The starting design is a nanobody directed at a bacterial iron-only hydrogenase system regulator.

Target sequence: MSQDNHYILGIHVDDRIKRASDVQQLLTDYGCNIKTRIGLHEVTGNFCAGFGLILLEMIGDADKIGELAKKLDAIEGVSIQQMVFEHP

Starting nanobody: QVQLVESGGGSVQAGGSLRLSCAASGSTVSRLVMGWYRQAPGKQRELVAAINIYGSIDYADFVKGRFTISRDNAKNTVYLQMNSLKPEDTAVYYCKAKKVNDNLTIRSPRYWGQGTQVTVSS

Co-folded model of the target and the binder:
Amino acid sequence: MSQDNHYILGIHVDDRIKRASDVQQLLTDYGCNIKTRIGLHEVTGNFCAGFGLILLEMIGDADKIGELAKKLDAIEGVSIQQMVFEHP
Amino acid sequence: QVQLVESGGGSVQAGGSLRLSCAASGSTVSRLVMGWYRQAPGKQRELVAAINIYGSIDYADFVKGRFTISRDNAKNTVYLQMNSLKPEDTAVYYCKAKKVNDNLTIRSPRYWGQGTQVTVSS
């Protein structure tokens, strides 16, 4: 199966730690579509705070990738942007 | 473009109730993530309640069962039923909509209403 496009999802969680569990559940549900996950957040002295920005390198079916992105963007306080790089 | 018009604000005694309405045009409310925010003088705007396109509902902690968000698709309107009102609920209440794009290479647009004043006197 040829790899079609490179998908990067940017997930911004707007100052609400409570949204982190909803976001995490979706990422777990779509775990087979996530190749790489990078979280950017301020670490407190004893524990990681909630997520401010998550970057995902996606794999697999483009319909599944789009489905995840729409479900994430539907969470109030969450903003999604997608980068798509085409491969010849 | 989505337009939002709030109504139902006013003055009420502590312990009283108000029902806010947000009428939408330019899109159906079933296809919008809808929310209520509030801003008291000198404070930041804060989320009160939201309902998404899948029907999932979110409330701020301070609401604690006193407010209920609902959606009426036939009237293209979202409501905030506010019960057991306290003086600290005094604020301008804003309706917000987010239209989730099919193509997320572009950030989903957000729309705000003009706000409706809620004043709760002790």

Residues are numbered sequentially along each chain, not by an antibody scheme. All structures, and all verdicts on whether a change helps or harms binding, come from computation rather than experiment.

The nanobody's CDR3 lies across a target helix bearing A69, K70, D73 and A74 and the neighboring strand from V78 to Q82. The target's E76, in the loop between them, meets binder residues Y37, L47, A50 and K96. CDR2 touches the helix and reaches the target's R19. Each trial modifies the parent, meaning the best design so far.

## Trial 1: L104V and R107L

In CDR3, L104 packs against the target's A69, D73 and I80, with a backbone hydrogen bond to Q82, while R107 rests on target Q81. The variant is inferior by the score. V104 keeps the backbone bond but no longer reaches D73 or I80, and L107 still meets Q81. The shorter valine may fill its site less well, though either change could be responsible.

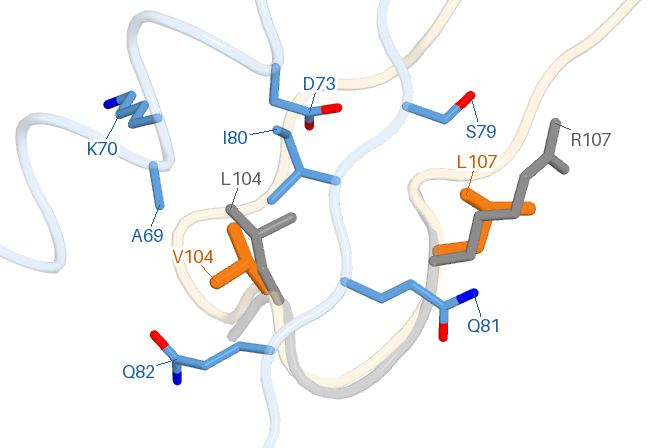
L104V and R107L beside A69, K70, D73 and S79 to Q82, with old side chains gray, new ones orange and target residues blue. Here and below, any dashes link polar atoms that lie close in one sampled model; a bond that most other predictions lack is treated as absent in the text.

## Trial 2: N52P and V100I

N52 in CDR2 touches target A74, and V100 in CDR3 covers target K70, D73 and A74. Predicted affinity falls. I100 keeps the same partners, but P52 only grazes A74, and the binder's Y37, L47 and Y54 lose packing. Proline may distort CDR2.

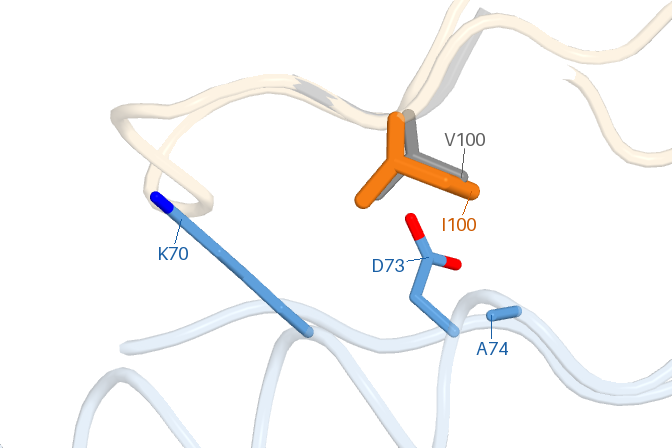
V100I with target K70, D73 and A74.

## Trial 3: K96R and D102P

Both CDR3 residues form salt bridges, K96 with target E76 and D102 with target K70. The calculation strongly disfavors the pair and finds no reliable binding mode. Proline removes a charge and constrains the backbone, while arginine keeps its charge but changes shape; their effects cannot be separated.

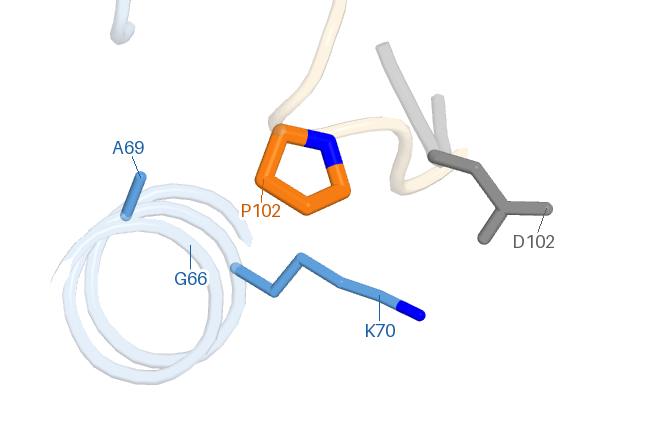
D102P, laid onto the parent's pose, near target G66, A69 and K70.

## Trial 4: T105S and R110K

T105 brushes the target's Q81, Q82 and V84, and R110 hydrogen-bonds to target S79. These CDR3 changes are predicted to diminish binding greatly, leaving the pose uncertain. Both look conservative, but lysine lacks arginine's reach and serine lacks threonine's branch, and either loss might matter.

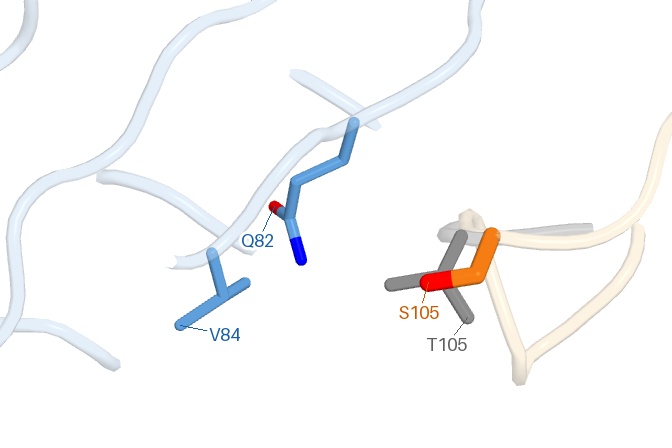
T105S near target Q82 and V84.

## Trial 5: T105A

Here the lightly touching T105 is changed alone. The calculation disfavors alanine. A105 still skims target Q81 and Q82, but binder L104 loses target D73 and I80, and binder V100 loses K70. Threonine may help position its neighbors in the loop.

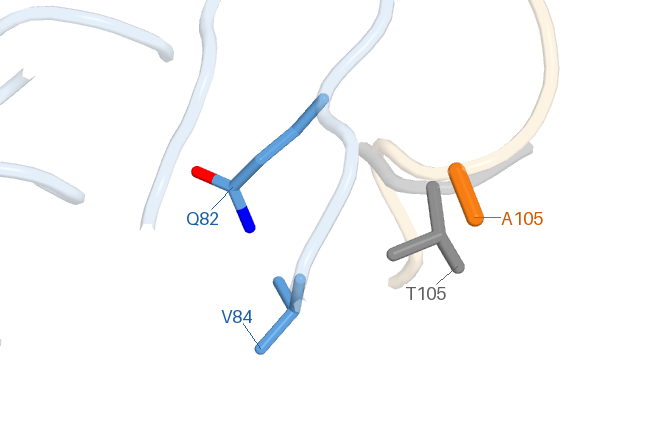
T105A near target Q82 and V84.

## Trial 6: S108Y

S108 in CDR3 hydrogen-bonds to D73 on the target helix. With tyrosine, predicted affinity falls sharply and no dependable pose emerges. The large ring probably cannot put its hydroxyl where serine does.

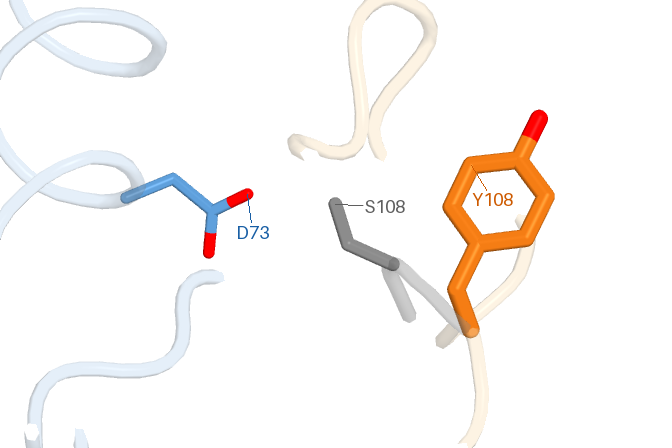
S108Y with target D73.

## Trial 7: R107G

This change removes the side chain that lies against target Q81. The variant is far inferior by the score and cannot be placed with confidence. Lost packing and a more flexible CDR3 are both plausible causes.

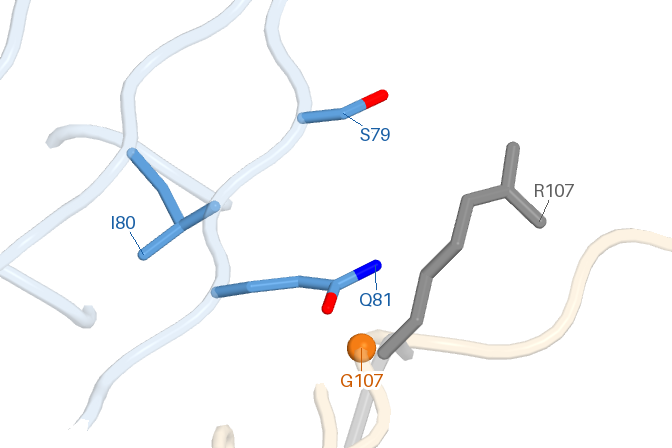
R107G beside target S79, I80 and Q81.

## Trial 8: Y54E

Y54 in CDR2 packs against K71 and A74 of the target helix. Glutamate is predicted to boost binding, and this variant becomes the parent. E54 itself hardly touches A74, but contacts around it shift. Binder N52 bonds to the backbone of target E76, V33 packs against E76, and the backbone of Y59 bonds to target K18. Binder D58 also escapes its closeness to the like-charged target D22. Removing the ring may let CDR2 settle differently, and an acid may suit a surface rich in lysine and arginine.

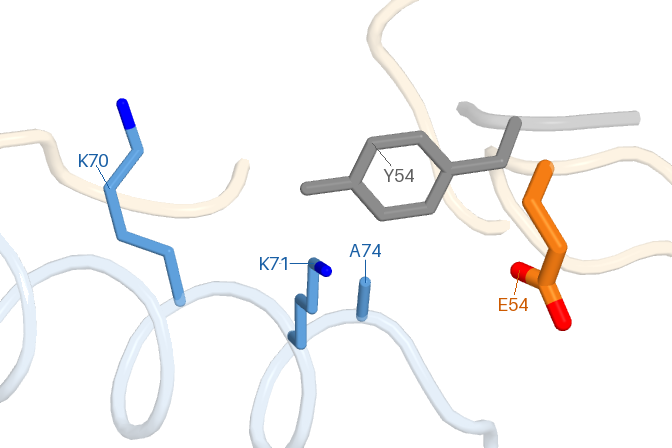
Y54E near target K70, K71 and A74.

## Trial 9: A50Y and L104W

A50 in CDR2 sits against target E76, and L104 now touches target A69, K70, D73 and I80. Predicted affinity drops steeply. Y50 still meets E76, and W104 even adds packing on Q81 and a hydrogen bond to D73. However, binder V33 and N52 lose their contacts with E76, and I53 leaves A74. Added bulk may displace the neighboring loops, so extra local contacts need not help.

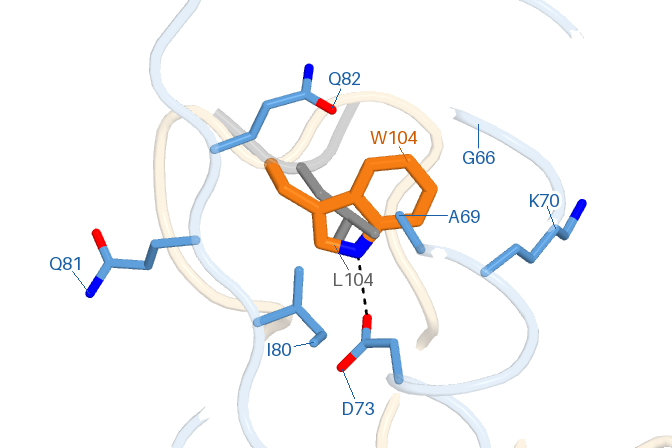
L104W among target G66, A69, K70, D73, I80, Q81 and Q82.

## Trial 10: V33M and L104F

V33 in CDR1 packs against target A74 and E76, while L104 spans the helix and strand. The result is far inferior by the score. F104 keeps leucine's partners, whereas M33 trades E76 for I75, and binder Y37 and N52 each lose a contact with E76. As in trial 9, crowding near E76 is a possible cause, so the aromatic at 104 cannot be blamed alone.

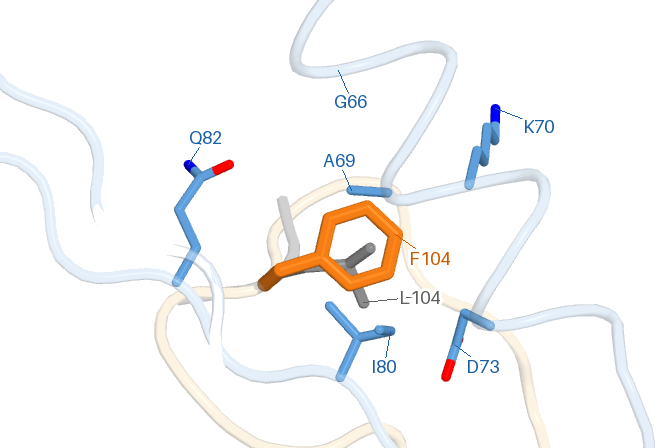
L104F among target G66, A69, K70, D73, I80 and Q82.

## Trial 11: D58W and V100K

D58 in CDR2 now forms salt bridges with target K18 and R19, and V100 rests on the helix at K70, D73 and A74. The pair is heavily disfavored by the calculation, with no trustworthy pose. Tryptophan gives up the charge pairing, and lysine brings a positive charge near K70; either could be costly.

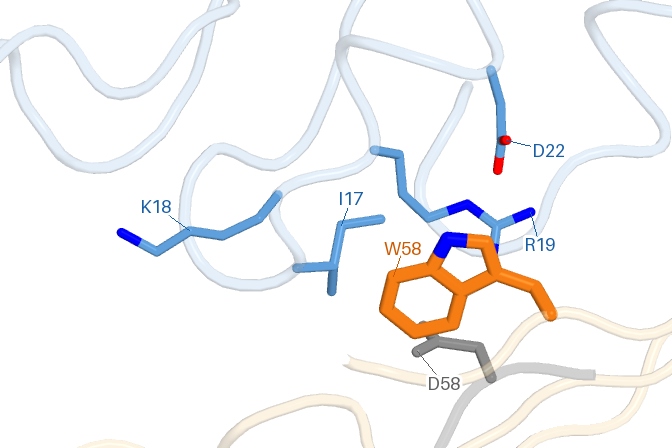
D58W near target I17, K18, R19 and D22.

## Trial 12: R107S

Serine replaces the arginine resting on target Q81. This is predicted to diminish binding substantially. S107 still touches Q81 and adds a hydrogen bond to it, but binder D61 loses its salt bridge to target K18, and V100 leaves A74. Together with glycine, this suggests that a small residue serves position 107 poorly.

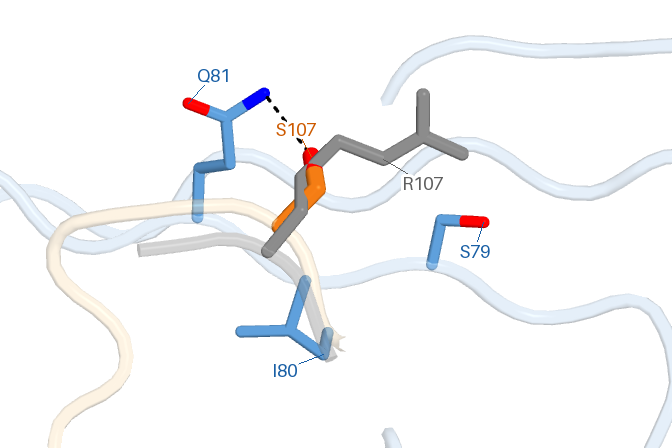
R107S beside target S79, I80 and Q81.

## Trial 13: Y59W and T105V

The backbone of Y59 in CDR2 bonds to target K18, and T105 now packs against target Q82. Predicted affinity declines. W59 has no persistent target contact, and V105 exchanges the Q82 packing for a backbone bond to Q81. The lost K18 bond may contribute, as may the missing threonine hydroxyl.

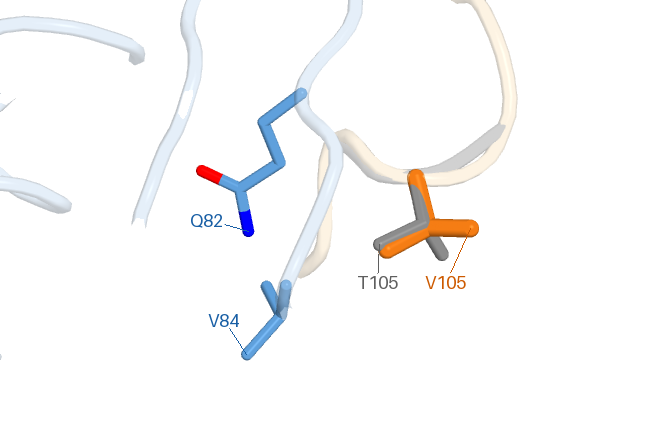
T105V near target Q82 and V84.

## Trial 14: K98Y

K98 in CDR3 hydrogen-bonds to the backbone of target D73, I75 and V78 and forms a salt bridge with D73. The calculation strongly disfavors tyrosine, and the binding mode becomes uncertain. Lysine's ammonium group can serve several carbonyls at the end of a helix, which a neutral phenol is unlikely to match.

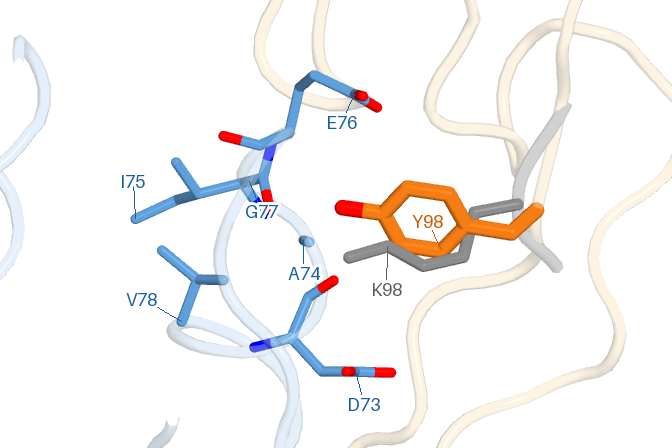
K98Y, laid onto the parent's pose, with target residues D73 to V78.

## Trial 15: N101H

N101 in CDR3 makes only glancing contact with target K70 and D73. Histidine is inferior by the score. Its contacts are just as faint, although binder L104 loses target I80. The contacts do little to explain this result.

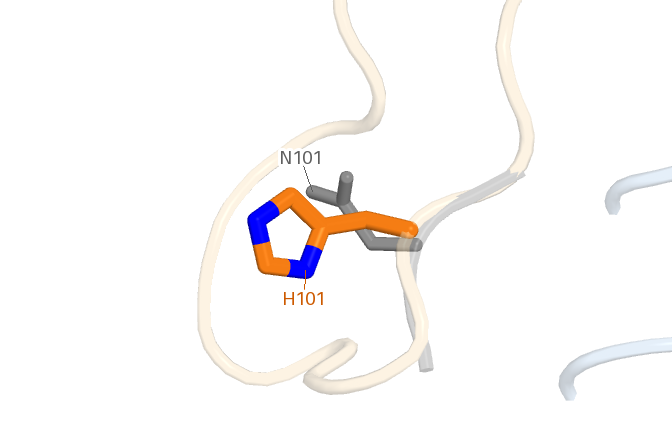
N101H, with no target residue close enough to draw.

## Trial 16: I106G

I106 in CDR3 has no lasting contact with the target. With glycine, predicted affinity falls. G106 grazes target I80, while binder L104 loses both D73 and I80. Isoleucine may support the loop shape that presents L104.

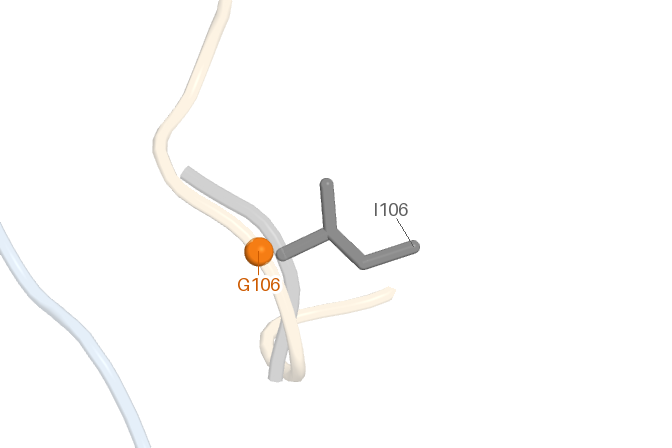
I106G, with no target residue close enough to draw.

## Trial 17: N52H and D102E

N52 bonds to the backbone of target E76, and D102 pairs with target K70. The variant is favored by the calculation, and both changes pass into the new parent. E102 keeps the salt bridge. H52 keeps the backbone bond, packs against target R19, I75 and E76, and hydrogen-bonds to R19. Binder E54 and S56 now engage R19 too, through a salt bridge and a hydrogen bond, although K98 loses its salt bridge to D73. The imidazole may help gather CDR2 around R19, but neither change is tested alone.

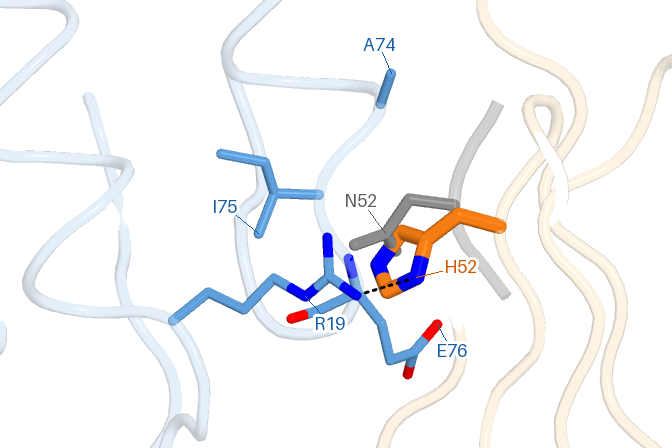
N52H with target R19, A74, I75 and E76.

## Trial 18: S108Y

Tyrosine again replaces the serine that bonds to target D73, this time in the new parent. Predicted affinity falls steeply, and no credible pose is found. The agreement with trial 6 suggests a local problem of fit.

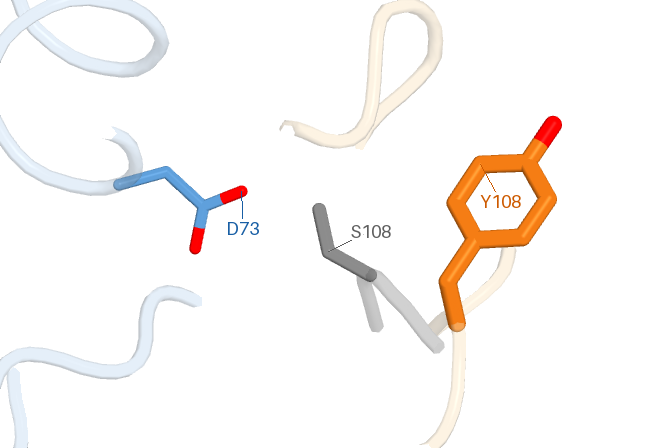
S108Y with target D73.

## What the target asks of a binder

The best design is that of trial 17, carrying N52H, Y54E and D102E. It is far superior to the start by the score, and its interface is predicted with moderate confidence.

Final nanobody: QVQLVESGGGSVQAGGSLRLSCAASGSTVSRLVMGWYRQAPGKQRELVAAIHIEGSIDYADFVKGRFTISRDNAKNTVYLQMNSLKPEDTAVYYCKAKKVNENLTIRSPRYWGQGTQVTVSS

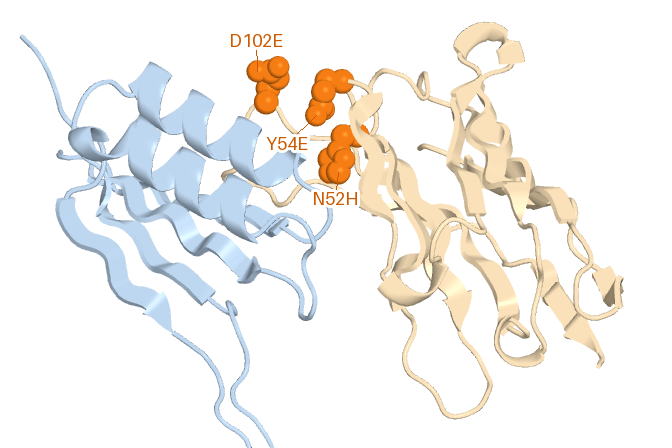
The final complex, with the target pale blue, the binder pale orange and the side chains that differ from the start as orange spheres.

The predictions favor a polar, acidic CDR2 facing the target's K18 and R19: histidine at 52, glutamate at 54 and aspartate at 58. Around target E76, they favor keeping the binder's compact V33 and A50, along with the hydrogen bond from Y37 and the salt bridge from K96.

In CDR3, the favored arrangement has lysine at 98 for the target backbone, small polar S108 for target D73, and an acid at 102 for target K70. The aliphatic V100 and L104 cover the helix, L104 also reaching the strand, while the long R107 and R110 bond to target S79. The evidence is clearest for 98, 107 and 108, each of which is changed alone.

The calculations argue against tyrosine at 98 or 108, small residues at 107 and, less certainly, prolines in the contact loops or added bulk near target E76. They also favor retaining N101, T105 and I106, where changes lower predicted affinity even though these residues make little direct contact.